# Reading the interface of a minibinder against an acyl-CoA thioesterase

The starting design is a helical, 91-residue minibinder that lies across the acyl-CoA thioesterase of [Clostridium] aminophilum.

Target sequence: MEEMTQLTDEQLGKIRENRNKDNTFAYEMGFQGVRLSAGHCRGELTVTEHLMNPIGSVHGGCLFTMADSTAGMAASSYGYKVTTMDADFHYLRAGIGVKKLISEAKVLKRGKRAIVVSVDVMDETERVLCTGTFTFMSLGEPYDAVKDVLKSMKK

Starting design: GMTLADVDFGNEEDVNILRAELTSLLEQAGDKKGARSLDQMFEDGMSDDDDDPEAFKIFEDQTYLFIANLMEANPKFKKLIKENPFFAHLR

Backbone model:
């Protein structure tokens, strides 16, 4: 994918920092988007005991939240705030005894407002625990990282 | 003559004129990678999945961001933009 000329690394870095800070539900769970590039996001989460069910498997809601947060960040790589519109999500393996989660999200299709994203959630050995496809809608509100550029270009 | 400020991002003919102008400048700058990124941006922005005023505004903003960031990354493209009457309001 040759998308590197749309947003700069600095702009992407600021968007990643904003989303990590503002997505407090996922942040308190321990989620961090650790890399953001055009149409791609890597997330990480250290699993703590309270995120597990009584049999020692990572809670399905935690896995979904990680996937949604990672995919949403990938969708935000074009400069606009987004909201989840739809998701298909599949739990493929139980996360028994898992200590760390890794997620990889890739934009499959970008329209004017609708952005379709695939995401895998893996354990620390890179076994895929979950996979899904999310659709996000751009909200028409740009991130601060790009607002000044837009204002300057349209004066 | 039409300028970037005159482009109706909901009008396919206007958008195609803009696309042709930008493609020409990227070719003159010798920026093959930029030209491929431009094509992908227009394919994305000209999709039929949303045709409301907010969607066209997003497409317009994305186009301006693309131009701005490419001008910053490519001095020859920047010079060509500033010398081209189609982009006069970007001077």
């Amino acid at each position: 994918m040759e998308e590197m000329t749309q947003l700069t690394d600095e702009q992407l870095g600021k968007i990643r920092e904003n989303r990590n800070k503002d997505n407090t539900f996922a942040y308190e769970m321990g989620f961090q988007g650790v890399r953001l590039s055009a149409g791609h996001c890597r997330g990480e989460l250290t699993v703590t005991e309270h995120l597990m069910n009584p049999i020692g498997s990572v809670h399905g809601g935690c896995l979904f939240t990680m996937a949604d947060s990672t995919a949403g960040m990938a969708a935000s790589s074009y400069g606009y705030k987004v909201t989840t519109m739809d998701a298909d999500f599949h739990y493929l393996r139980a996360g028994i005894g898992v200590k760390k989660l890794i997620s990889e999200a890739k934009v499959l299709k970008r329209g004017k407002r609708a952005i379709v994203v695939s995401v895998d959630v893996m354990d620390e050995t890179e076994r895929v625990l979950c996979t899904g496809t999310f659709t996000f809608m751009s909200l028409g509100e740009p991130y601060d990282a790009v607002k000044d550029v837009l204002k300057s270009m349209k004066k | 003559g039409m300028t970037l400020a005159d482009v109706d991002f909901g009008n396919e003919e206007d958008v195609n004129i803009l696309r042709a102008e930008l493609t020409s400048l990227l070719e003159q700058a010798g920026d093959k990678k930029g030209a491929r990124s431009l094509d992908q941006m227009f394919e994305d922005g000209m999709s039929d999945d949303d045709d409301d005023p907010e969607a066209f505004k997003i497409f317009e903003d994305q186009t301006y961001l693309f131009i701005a960031n490419l001008m910053e990354a490519n001095p020859k493209f920047k010079k060509l933009i500033k010398e081209n009457p189609f982009f006069a309001h970007l001077r």

The binder's third helix runs along the target's N-terminal segment, Y78, Y80 and the region from V146 to K154. Its second helix and the acidic loop that follows meet the target's basic loop, R110 to R113.

All structures and binding effects here are computed predictions, not measurements. Each design makes swaps in the parent sequence, the best binder so far, and is compared with it.

## 1. What does A to N at position 55 do?

This swap is expected to reduce affinity, so the parent sequence stays. Like alanine, N55 rests against target K112 and R113, but binder F56 and F59 lose touch with K112. The larger, polar side chain may crowd a snug spot.

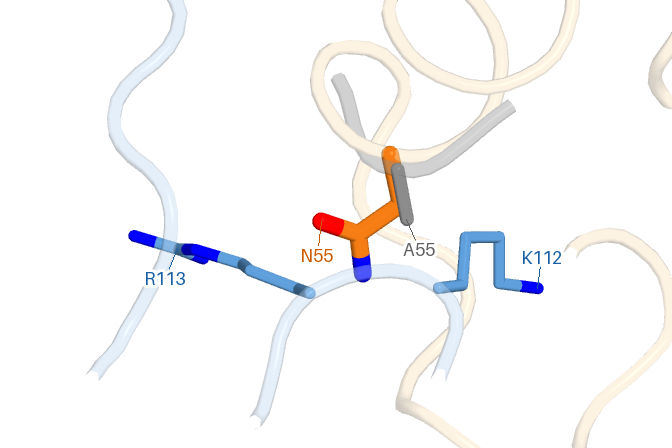
A to N at position 55 beside target K112 and R113, with the old side chain gray, the new one orange and target residues blue. Each close-up shows one of several predicted models, with close polar atoms joined by dashes; the text goes by what most predictions agree on, which may be fewer bonds.

## 2. What about L to F at position 70 and A to Q at position 73?

The pair is expected to enhance affinity and becomes the parent sequence. Yet F70 only grazes target M4 and T5, where leucine lay against T5, and position 73 still makes no lasting contact. Elsewhere, binder D48 gains hydrogen bonds to target K112. The swapped residues' own contacts do not explain the gain.

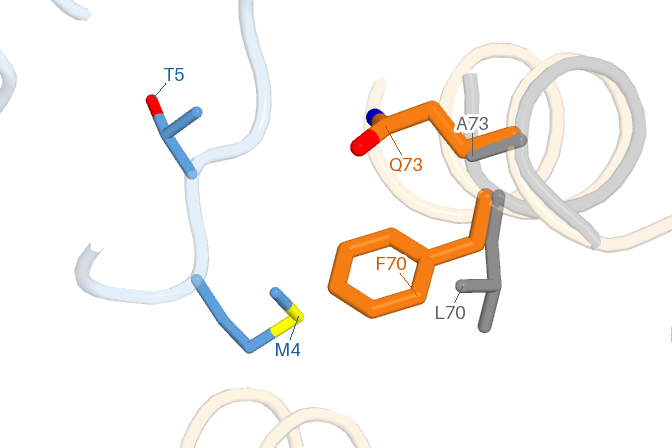
L to F at position 70 and A to Q at position 73, with target M4 and T5.

## 3. How does a design fare with M to V at position 41, D to Y at 61, A to F at 68 and N to H at 69?

A large drop in affinity is expected, and the design is set aside. It cannot be placed reliably on the target. In the parent sequence, D61 bonds to target Y80 and K154, and N69 to Q6 and Q11. Disrupting these polar links could be costly, but no single swap can be blamed.

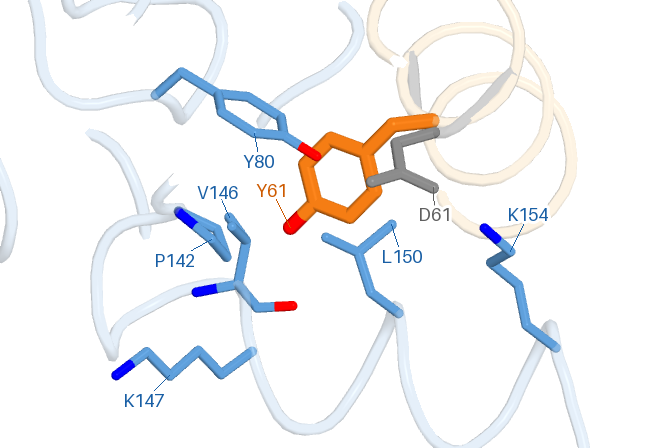
D to Y at position 61, laid onto the parent's pose, near target Y80, L150 and K154.

## 4. What follows from K to E at position 33 and S to A at position 37?

Predicted affinity is about the same, and the parent sequence stands. Position 33 goes from brushing target M4 to facing the like charge of E3, while A37 touches M4 less than serine does. Binder Q73 picks up contact with M4, perhaps compensating.

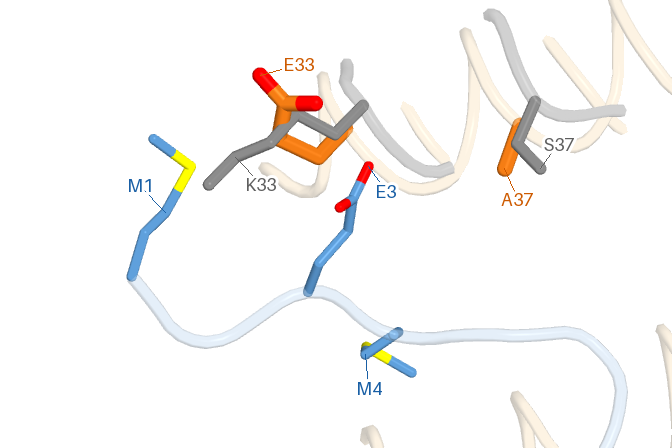
S to A at position 37 and K to E at position 33, with target M1, E3 and M4.

## 5. What happens with K to I at position 33, D to N at 48, I to K at 58 and A to F at 68?

These swaps are expected to reduce affinity sharply and are dropped. No dependable binding arrangement emerges. Lysine at 58 could put positive charge where isoleucine meets target Y80 and R113, and N48 removes negative charge beside target K112. F68 also appears in design 3, which makes it a suspect without proving it harmful.

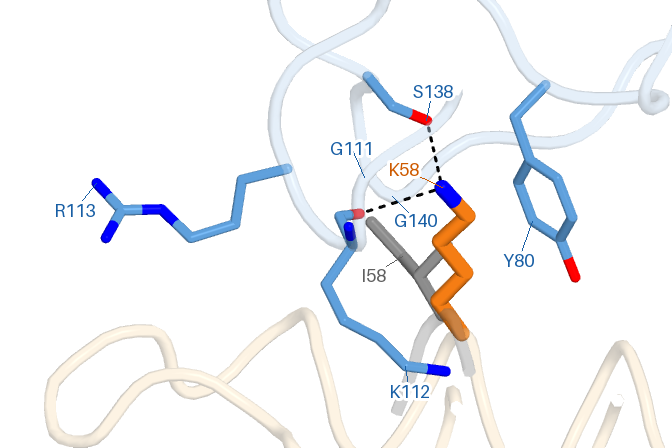
I to K at position 58, with target Y80, R113 and S138.

## 6. What does M to F at position 41 change?

The swap is expected to enhance affinity and is carried forward. Both side chains lie against target R110, but a flat aromatic ring may suit arginine better than flexible methionine does. Binder D31 and Q73 also gain contact with target M4, and Q73 bonds to the backbone of T5.

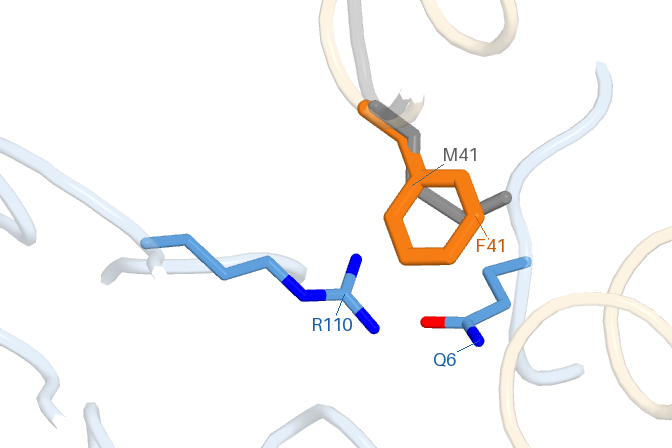
M to F at position 41, with target Q6 and R110.

## 7. How does D to E at position 48 play out?

Lower affinity is expected, so aspartate stays. E48 keeps the contacts with target G111 and K112 and adds hydrogen bonds to the backbone of R113 and A114. However, binder D50 loses its bond to K112 and its salt bridge to R113. The longer side chain seems to gain at its neighbour's expense.

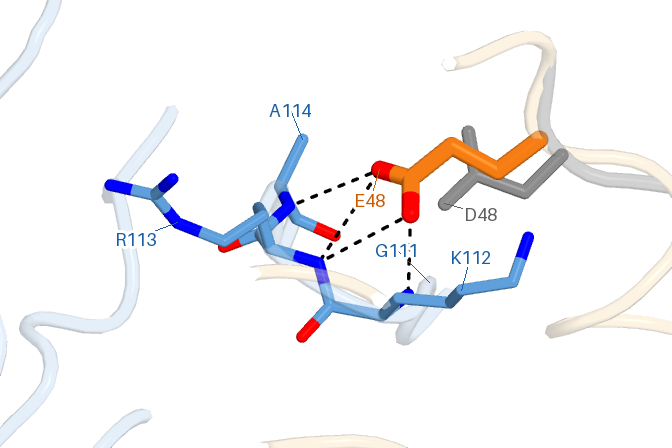
D to E at position 48, with target G111, K112, R113 and A114.

## 8. What comes of F to L at position 41, D to E at 50, Q to E at 62 and L to F at 65?

The design is expected to reduce affinity greatly and is not kept. L41 leaves target R110, E50 lets go of K112 and R113, and F65 trades L150 for L7. E62 forms salt bridges with target R110 and K112 but gives up glutamine's contacts with Q6, Y78 and Y80. The new charge pairs apparently cannot offset the combined losses.

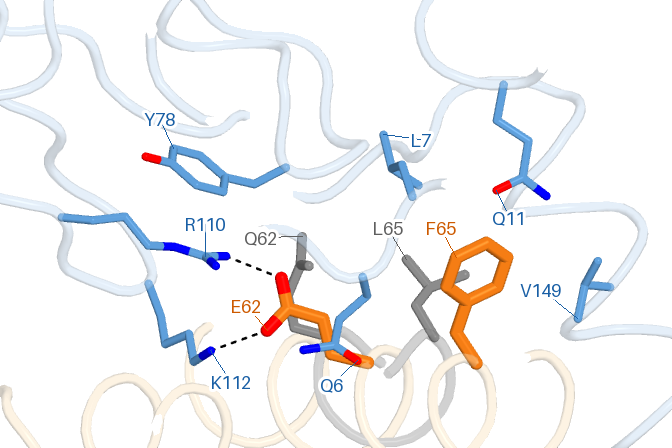
L to F at position 65 and Q to E at position 62, with target L7, Y78, R110, K112 and V149.

## 9. What is the effect of G to L at position 45?

Affinity is expected to hold steady, and the parent sequence is retained. Leucine keeps glycine's backbone hydrogen bond to target K112 and adds contact along R110 to K112. Losses elsewhere, including binder D61's snug fit against target Y80, may cancel the benefit.

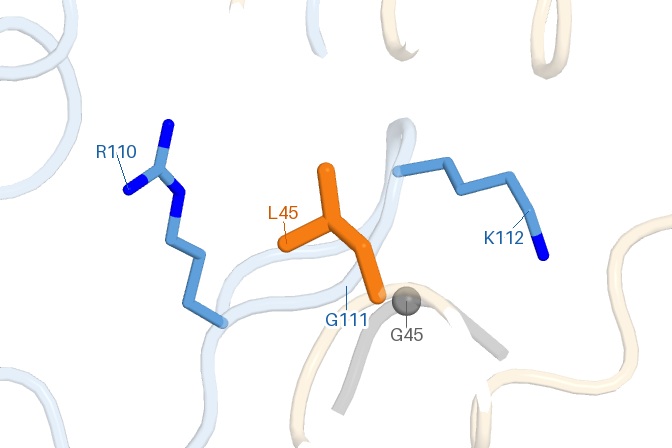
G to L at position 45, with target R110, G111 and K112.

## 10. What about K to L at position 33, A to V at 55, F to I at 59 and F to S at 70?

Much weaker binding is predicted, and these swaps are discarded. L33 loses target E3, I59 scarcely reaches K112, and S70 leaves M4 and T5. V55 keeps alanine's partners. Shrinking both aromatic side chains plausibly strips away contact surface, though the effects cannot be separated.

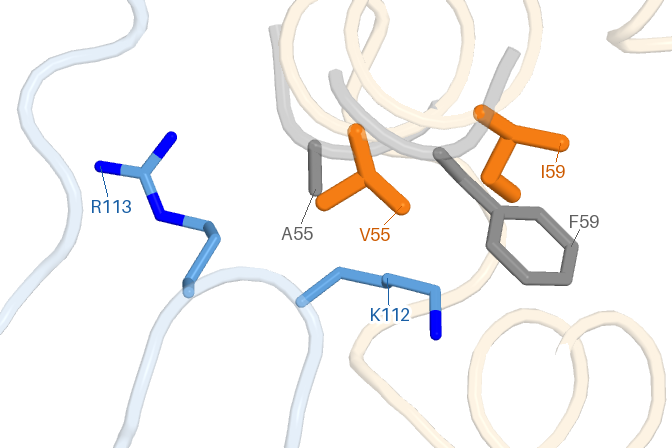
A to V at position 55 and F to I at position 59, with target K112 and R113.

## 11. How does G to L at position 45 fare with F to L at 66, N to S at 74 and K to Y at 82?

Together they are expected to enhance affinity, giving a new parent sequence. L45 again covers target R110 to K112, L66 eases away from Q6, S74 keeps contact with M4, and position 82 stays off the interface. Binder F41 now meets target Q6, and S37 bonds to M4's backbone. Since L45 alone makes little difference, the gain appears to need one or more of its companions.

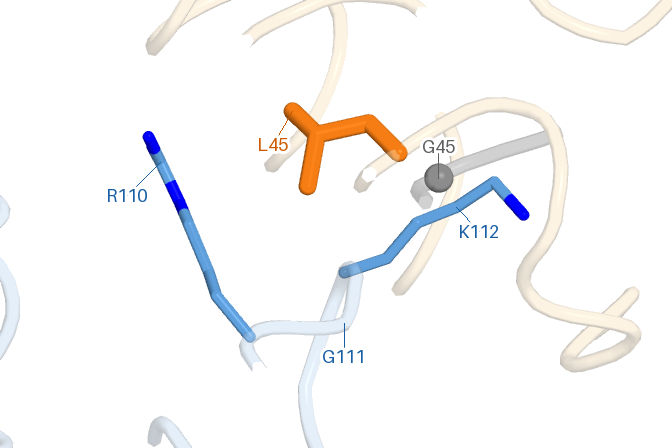
G to L at position 45 in this combination, with target R110, G111 and K112.

## 12. What do A to V at position 35 and D to S at position 52 do?

Predicted affinity is essentially unchanged, and neither swap is adopted. Position 35 has no stable target contact either way. S52 replaces a salt bridge to target R113 with a hydrogen bond, suggesting that a neutral polar group can serve here.

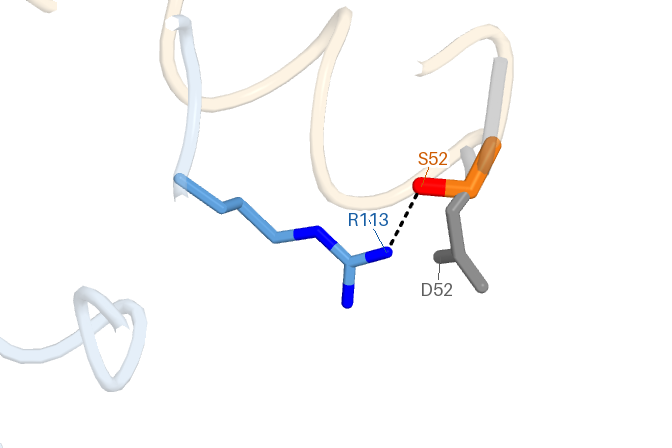
D to S at position 52, with target R113.

## 13. What happens with D to Q at position 44, A to G at 55, F to Y at 56 and F to L at 70?

This set is expected to reduce affinity and is left behind. Q44 gains a hydrogen bond to target R110, and Y56 still meets K112. But G55 withdraws from target K112 and R113, and L70 loses M4 and T5. Lost contact surface, or glycine loosening the helix, may outweigh the new bond.

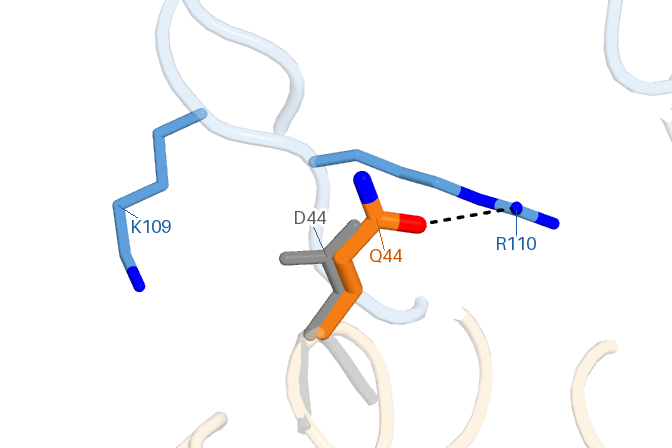
D to Q at position 44, with target K109 and R110.

## 14. What follows from L to R at position 45, E to G at 60, Y to L at 64 and L to I at 65?

Affinity is expected to fall, so the parent sequence remains. R45 keeps leucine's contacts but brings positive charge near target R110, while G60 forfeits the salt bridge to K154. L64 retains tyrosine's partners, and I65 exchanges target V149 for L150. The charge changes are plausible causes, though neither is tested alone.

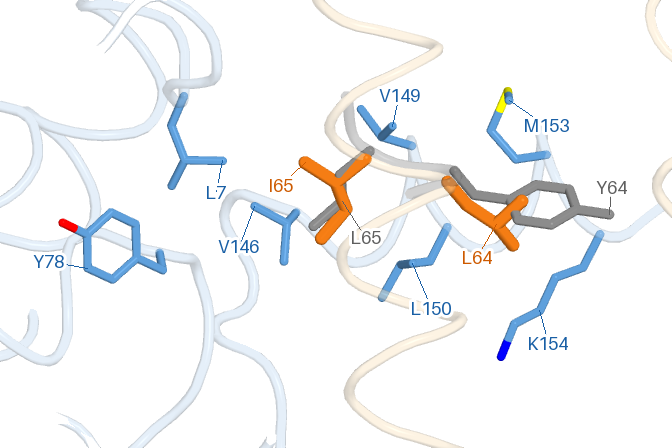
L to I at position 65 and Y to L at position 64, with target V146, V149, L150, M153 and K154.

## 15. What comes of D to Y at position 31, S to V at 37, A to I at 68 and E to R at 72?

The combination is expected to reduce affinity and is not taken up. Y31 keeps contact with target M4, and I68 and R72 newly reach V149. V37 loses serine's hydrogen bond to M4, while binder E60 and D61 sit less closely against target K154 and Y80. Added bulk may shift the helix.

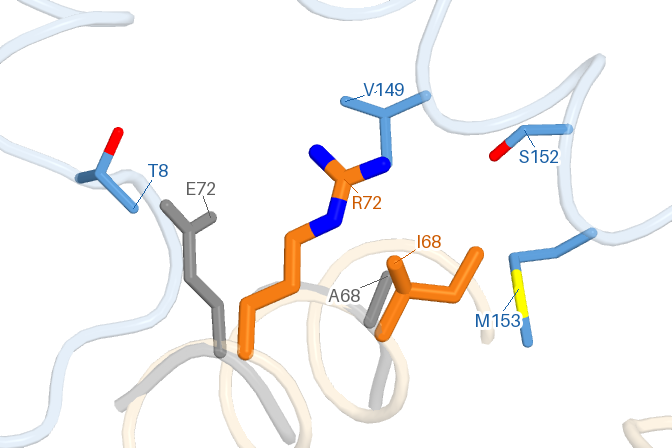
A to I at position 68 and E to R at position 72, with target T8, V149 and M153.

## What does this target want from a binder?

Design 11 is the best overall, with a confidently modelled interface and far stronger predicted binding than the start. It carries F41, L45, L66, F70, Q73, S74 and Y82.

Final design: GMTLADVDFGNEEDVNILRAELTSLLEQAGDKKGARSLDQFFEDLMSDDDDDPEAFKIFEDQTYLLIANFMEQSPKFKKLIYENPFFAHLR

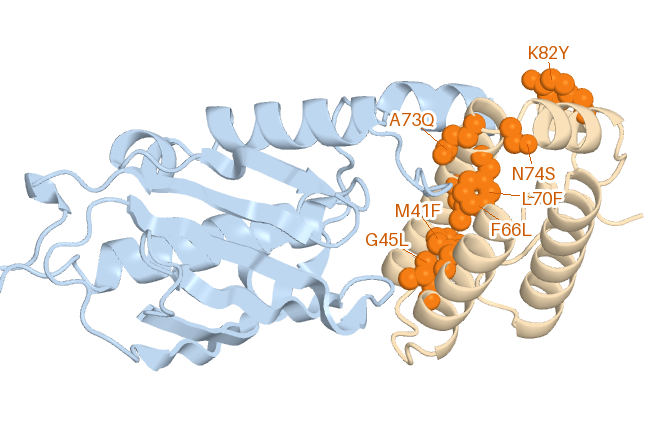
The whole final complex, with the target pale blue, the binder pale orange and side chains that differ from the start as orange spheres.

At the target's basic loop, the predictions favor an aromatic ring at binder position 41, aspartate at 48 and alanine at 55, the preferences tested by single swaps. Binder D50, I58 and F59 also hold this loop, while position 52 appears to tolerate serine.

Along the third helix, the favored designs keep acidic E60 and D61 for target K154, and hydrogen-bonding Q62 and N69 for target Q6, Q11, Y78 and R110. Binder Y64, L65, I67 and A68 cover the hydrophobic surface of target V146, V149 and M153, and F70 lies against M4 and T5.

The predictions argue against lengthening binder D48. More tentatively, since the evidence comes from combined swaps, they disfavor bulk at 68, smaller side chains at 59 and 70, positive charge facing the basic loop, and new contacts that displace established ones.